# A minibinder against Rikenellaceae thioredoxin

The binder covers a patch of thioredoxin made of a helix bearing acidic and nonpolar side chains, the loop and strand that follow it, and a stretch near the N-terminus. The target comes from Rikenellaceae, and the binder is a 92-residue minibinder that meets it mainly through its third and fourth helices.

Target sequence: MSDFDGIIHSERLMLVDFYATWCGACKAMDPTLDRVALAMSDMVTIVRIDTSSASSRELVRRYNIVAVPTLMLFFRGECLWRDSGIVSFDRLRSVIRRNRAISRY

Starting binder: MSEFERRLVRVFRLTRDDLRAAGLPFPADAGGPASAEAAEEVVRSYSAEQFFTLRLVMKRKVEREPELEESFLAVLRELRRLEGEAVLREAQ

The two are predicted to dock like this:
Amino acid sequence: MSDFDGIIHSERLMLVDFYATWCGACKAMDPTLDRVALAMSDMVTIVRIDTSSASSRELVRRYNIVAVPTLMLFFRGECLWRDSGIVSFDRLRSVIRRNRAISRY
Amino acid sequence: MSEFERRLVRVFRLTRDDLRAAGLPFPADAGGPASAEAAEEVVRSYSAEQFFTLRLVMKRKVEREPELEESFLAVLRELRRLEGEAVLREAQ
Repeated sequence: MSDFDGIIHSERLMLVDFYATWCGACKAMDPTLDRVALAMSDMVTIVRIDTSSASSRELVRRYNIVAVPTLMLFFRGECLWRDSGIVSFDRLRSVIRRNRAISRY
Repeated sequence: MSEFERRLVRVFRLTRDDLRAAGLPFPADAGGPASAEAAEEVVRSYSAEQFFTLRLVMKRKVEREPELEESFLAVLRELRRLEGEAVLREAQ
């Protein structure tokens, strides 16, 4: 079983960052993701997947990752939200808070 | 001593009482040059749950002392990487 399946079936909200090392927009997201990790520490864990790695090819196909960065929010294996490109801190905070409330239902 | 080690020692020093209350391992003695090495060694042994608890401690500390946010953000890039490794390791 791949480690990814175990990760997304977590009882915690998992924000998955599909990135590539050559991607400037992906690097530009780092400060925002750092802020999310600190400010939303009680709500979400962030995991990064390198889409340029051969080991990620199946995941890239499975989730139809056609652009980087792509952020996906998972709870118990279900994708609750996704978006590609630069995403602001305020938008990520709103998405995480909204879905944290639903996941605690 | 790397920049991450130096910054991490500061985080542990600022949060020591909170870490103790949370039951997190932290360096046995932060009083000397070995403190940076000890801090990094301790963090590299953290489980995914311990990384989660550390981030929560840091968040709560910043809520009380907002001026610390920049110092804490300075370690988050590497802490996120290490946490991701722990999550991956434990998911198999």

All structures here are computed, and so is every verdict on whether a mutation helps, harms or preserves binding; nothing is measured. Each candidate is compared with the working design, the best so far. Mutated positions always belong to the binder.

## The target's helix and flanking loops

Problem: Binder L73, in helix 4, rests against target D34, R35 and L38. What does L to D at position 73 do?

Solution: It is predicted to destabilize the complex severely, and no reliable binding arrangement emerges. Aspartate probably gives up nonpolar cover for target L38 while bringing negative charge near D34.

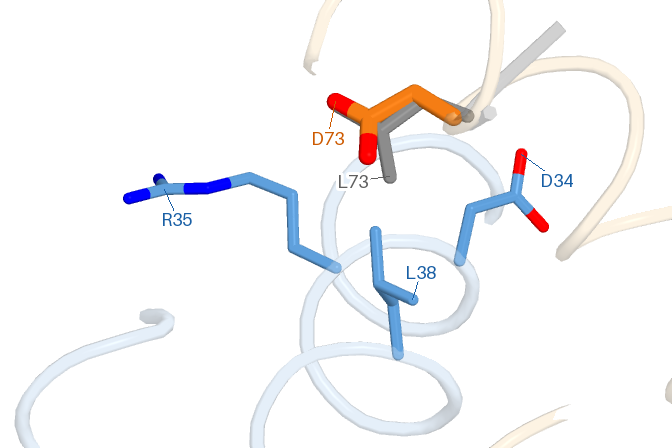
L to D at position 73, overlaid on the earlier pose by target D34, R35 and L38, with the old side chain gray, the new one orange and target residues blue. The close-ups each come from a single predicted structure, whose polar contacts are dashed; some don't hold up in repeat predictions, and the text doesn't count them.

Problem: Consider F to D at position 52, E to I at position 69 and A to V at position 91. The original residues lie against target R12 and D42, graze L38, and touch G6, respectively. How does this candidate fare?

Solution: Predicted binding is greatly reduced, with no trustworthy pose. An acid near target D42 is one suspect, but the three mutations cannot be separated.

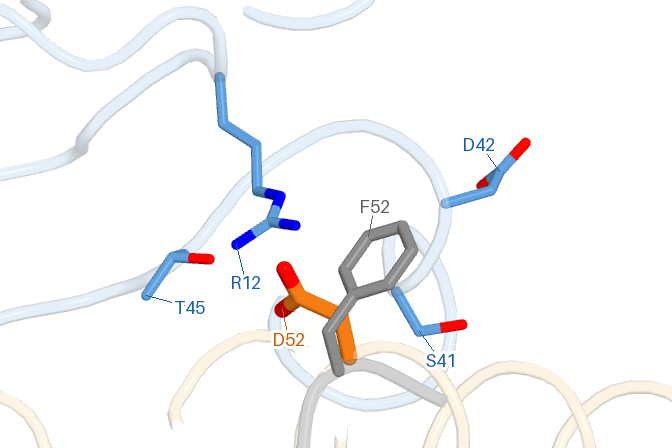
F to D at position 52, overlaid on the earlier pose near target R12 and D42.

Problem: Binder E49 forms a salt bridge with target R12. Binder R55 hydrogen-bonds to T45 and the backbone of A37 and V44, while binder L76 contacts D34, A37 and L38. What follows from E to D at position 49, R to L at position 55 and L to V at position 76?

Solution: A large predicted loss follows, and the binder's placement becomes uncertain. Leucine cannot make arginine's side-chain hydrogen bonds, and the other two shortened residues may also fall short of their partners.

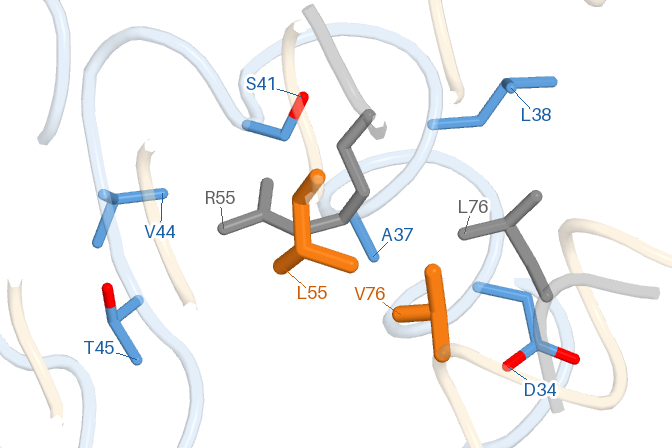
R to L at position 55 and L to V at position 76, with target A37, L38, V44 and T45.

Problem: Binder F72 brushes target L38, binder L73 covers it, and binder R77 pairs with target D34. What about F to M at position 72, L to G at position 73 and R to Q at position 77?

Solution: The modelled interaction gets far weaker, with no dependable pose. Lost packing, lost charge and glycine's tendency to loosen helices could all contribute.

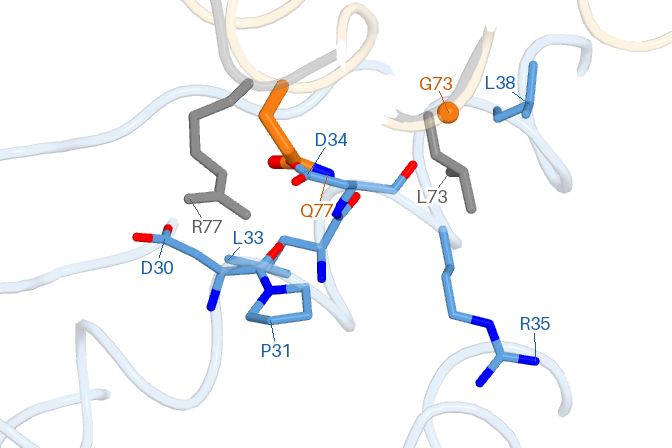
R to Q at position 77 and L to G at position 73, overlaid on the earlier pose by target D30, D34 and L38.

## Around the target's R12

Problem: Binder F52 lies against target R12 and D42. What happens with F to K at position 52 alone?

Solution: Predicted binding is improved, and this candidate becomes the working design. The contacts do not readily explain why, since lysine sits near the like-charged target R12. Binder K59 gains a hydrogen bond to the backbone of target A39 but leaves S41, and binder R55 loses its bond to target T45. Positive charge may suit this broadly acidic surface.

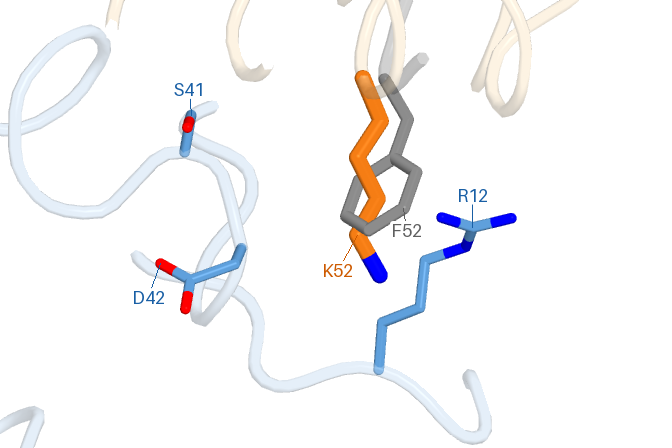
F to K at position 52, with target R12, S41 and D42.

Problem: Binder E49 pairs with target R12. How does E to Q at position 49 compare?

Solution: It is predicted to diminish binding. Glutamine still hydrogen-bonds to target R12, but it is neutral, which suggests that the charge attraction matters.

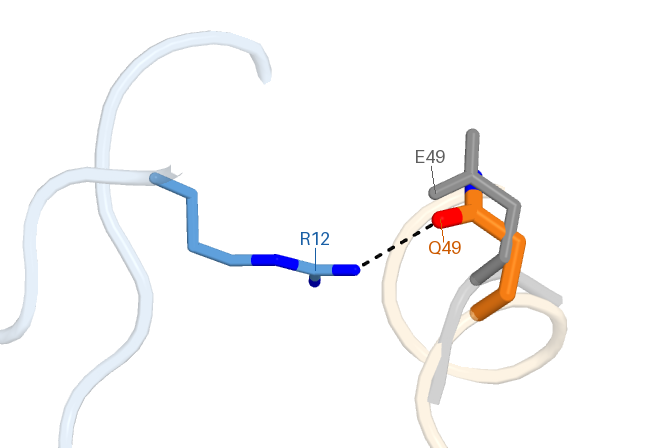
E to Q at position 49, with target R12.

Problem: Binder K52 sits close to target R12. What is the effect of K to E at position 52?

Solution: The predicted loss is large, and no convincing pose remains. Although an acid might seem a natural partner for target R12, repulsion from nearby D42 may outweigh that attraction.

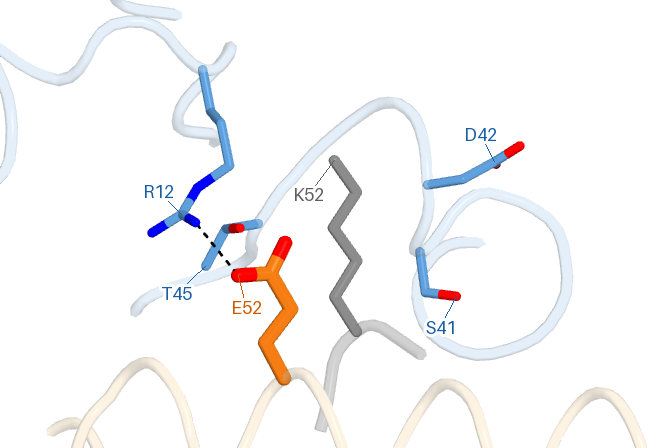
K to E at position 52, with target R12 and D42.

## The acidic helix and the adjoining loop and strand

Problem: Binder R80 forms salt bridges with target D30 and D34, touches L33, A37 and I46, and lies near R48. What comes of R to K at position 80?

Solution: The modelled interaction becomes much weaker. Lysine keeps the bridge to target D34 and the contacts with A37 and I46, but loses D30 and L33. Arginine's broad, forked tip seems better able to engage two acids at once.

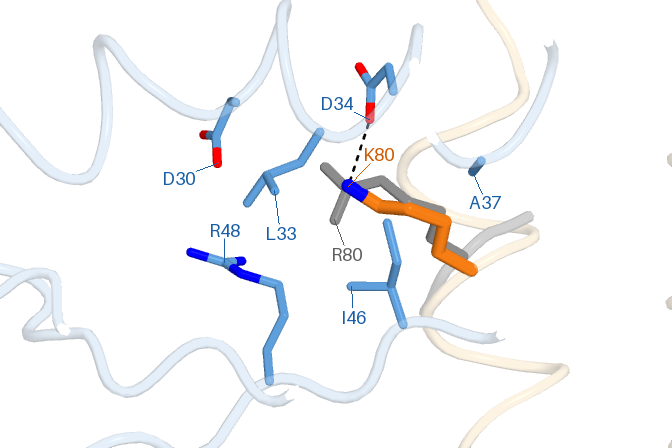
R to K at position 80, with target D30, L33, D34 and A37.

Problem: Binder R55 bonds to the backbone of target A37 and V44, binder M58 skims L38, and binder R77 bridges D30 and D34. What do R to H at position 55, M to L at position 58 and R to V at position 77 do together?

Solution: They are predicted to destabilize the complex greatly, leaving its geometry unresolved. Losing either arginine's reach could be responsible, though no mutation is isolated.

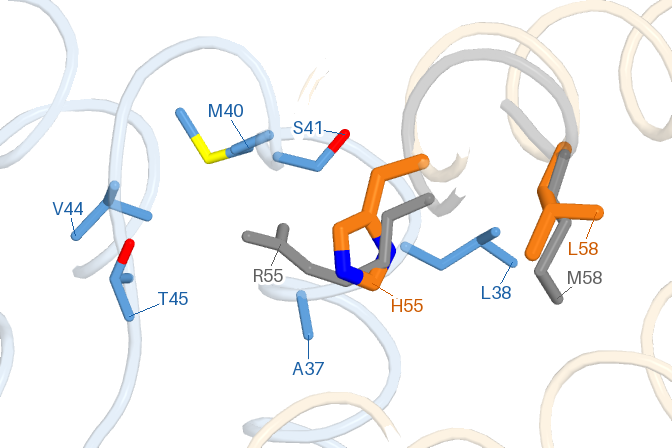
R to H at position 55 and M to L at position 58, with target A37, L38 and V44.

Problem: Take E to M at position 49, L to R at position 73 and A to G at position 91. The old residues contact target R12, the D34, R35 and L38 cluster, and G6, respectively. Where does predicted binding go?

Solution: It falls steeply, without a reliable pose. Methionine cannot form the salt bridge, and the new arginine may be repelled by target R35; their separate effects are unknown.

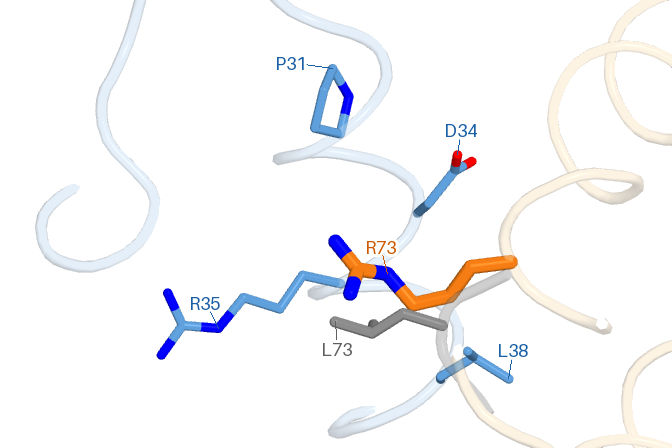
L to R at position 73, with target D34, R35 and L38.

Problem: Binder R77 pairs with target D30 and D34. What does R to I at position 77 do by itself?

Solution: Predicted binding is sharply reduced, and the model finds no settled arrangement. Isoleucine offers these acids neither charge nor hydrogen bonds, which may also help explain the earlier glutamine and valine candidates.

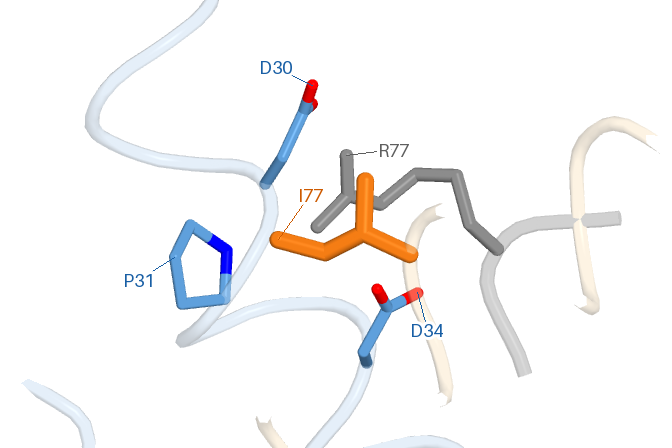
R to I at position 77, with target D30 and D34.

Problem: Binder K59 bonds to the backbone of target A39 and pairs with D42. Binder E69 grazes target L38, and binder A91 touches G6. What about K to Y at position 59, E to I at position 69 and A to R at position 91?

Solution: The result is a heavy predicted loss with no credible pose. Removing the partner of target D42 is a plausible cause, as is crowding at G6.

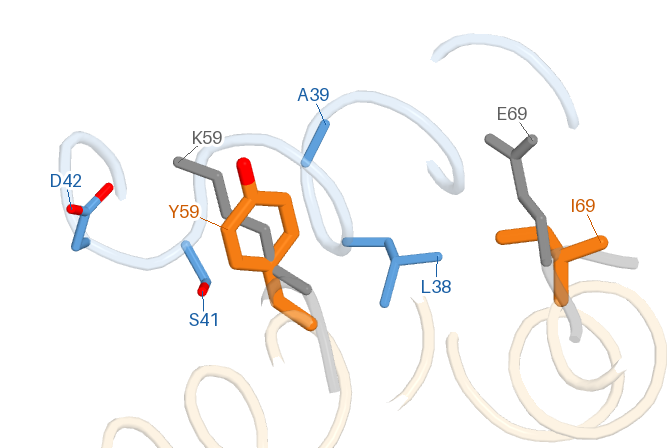
K to Y at position 59 and E to I at position 69, with target L38, A39 and D42.

Problem: Binder K52 neighbours target R12, the backbone of binder L56 bonds to S41, and binder R80 bridges D30 and D34. How do K to D at position 52, L to Y at position 56 and R to N at position 80 fare?

Solution: Together they are predicted to diminish binding drastically, and the pose is uncertain. This fits the single mutations at positions 52 and 80, but says little about the tyrosine.

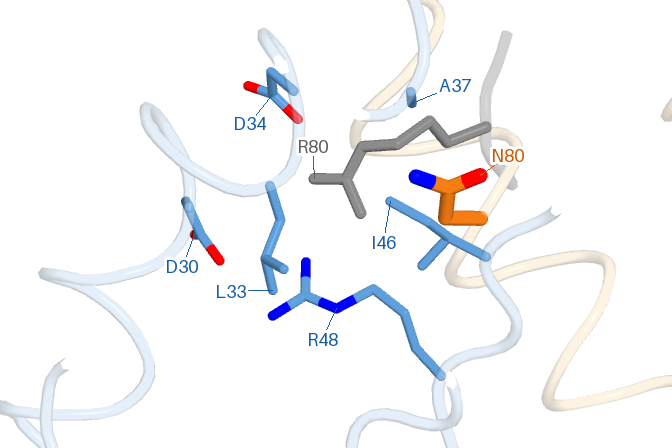
R to N at position 80, with target D30, D34 and R48.

Problem: Binder E83 leans on T45 in the target's strand. What follows from E to T at position 83?

Solution: The modelled interaction gets much weaker, with no firm placement. One lost contact hardly explains so much; threonine's short, branched side chain may also suit the helix poorly.

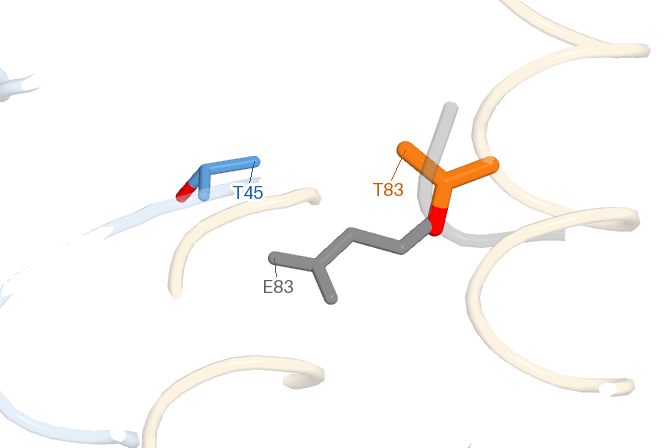
E to T at position 83, overlaid on the earlier pose by target T45.

## The groove by the target's A37

Problem: Binder T15 has no lasting target contact, binder K52 is near target R12, and binder L76 touches D34 and A37. What results from T to L at position 15, K to R at position 52 and L to M at position 76?

Solution: The combination is predicted to boost binding, and all three mutations enter the working design. Binder M76 also reaches target L38, and binder R52 lies against R12 despite their like charges. Binder L15 makes no steady contact, while binder K59 loses its bond to target A39. Closer packing may explain the gain, but no single mutation can be credited.

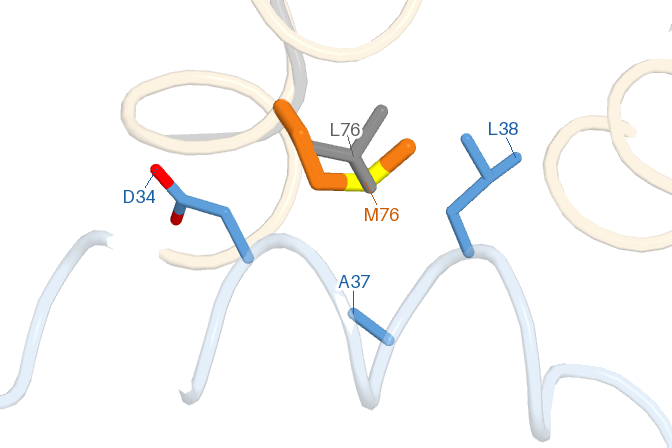
L to M at position 76, with target D34, A37 and L38.

Problem: Binder R7 makes no steady target contact, binder R55 bonds to target A37, S41, V44 and T45, and binder E83 touches T45. What do R to F at position 7, R to Y at position 55 and E to Y at position 83 bring?

Solution: They bring a predicted loss. Binder Y83 adds a hydrogen bond to target T45, binder M58 meets L38, and binder F7 still has no steady partner. Binder Y55, however, merely rests on target S41, so the lost hydrogen-bond network probably outweighs the additions.

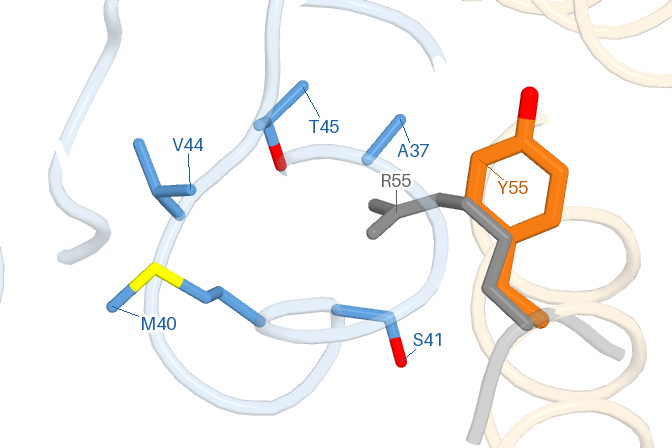
R to Y at position 55, with target A37, S41, V44 and T45.

## The whole interface

The best design carries T to L at position 15, F to R at position 52 and L to M at position 76. It is predicted to bind better than the starting design, and its interface is modelled with confidence.

Final binder: MSEFERRLVRVFRLLRDDLRAAGLPFPADAGGPASAEAAEEVVRSYSAEQFRTLRLVMKRKVEREPELEESFLAVMRELRRLEGEAVLREAQ

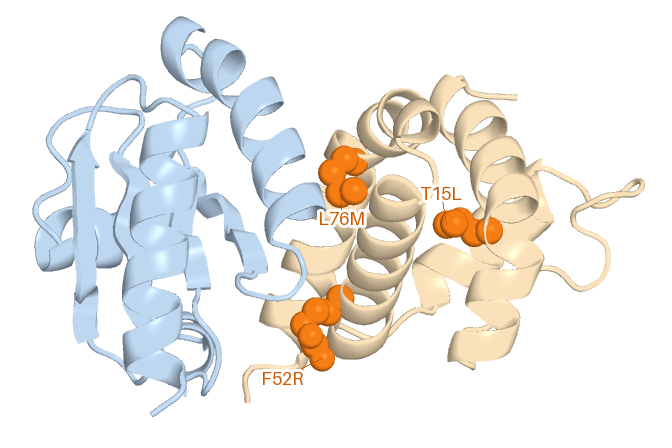
The final complex, with the target pale blue, the binder pale orange and side chains that differ from the start shown as orange spheres.

The predictions favor arginines at binder positions 77 and 80 facing target D30 and D34, and glutamate at 49 facing target R12. They favor a positive residue at binder position 52, nonpolar packing from 73 and 76 against target L38, and glutamate over threonine at 83. Binder R55, bonding to the target's backbone, and binder K59, pairing with target D42, also look worth keeping, though both were changed only alongside other mutations.

The predictions argue against acids at binder positions 52 and 73 and against neutralizing the salt bridges. Even lysine, which preserves the charge, is a poor modelled substitute for arginine at binder position 80.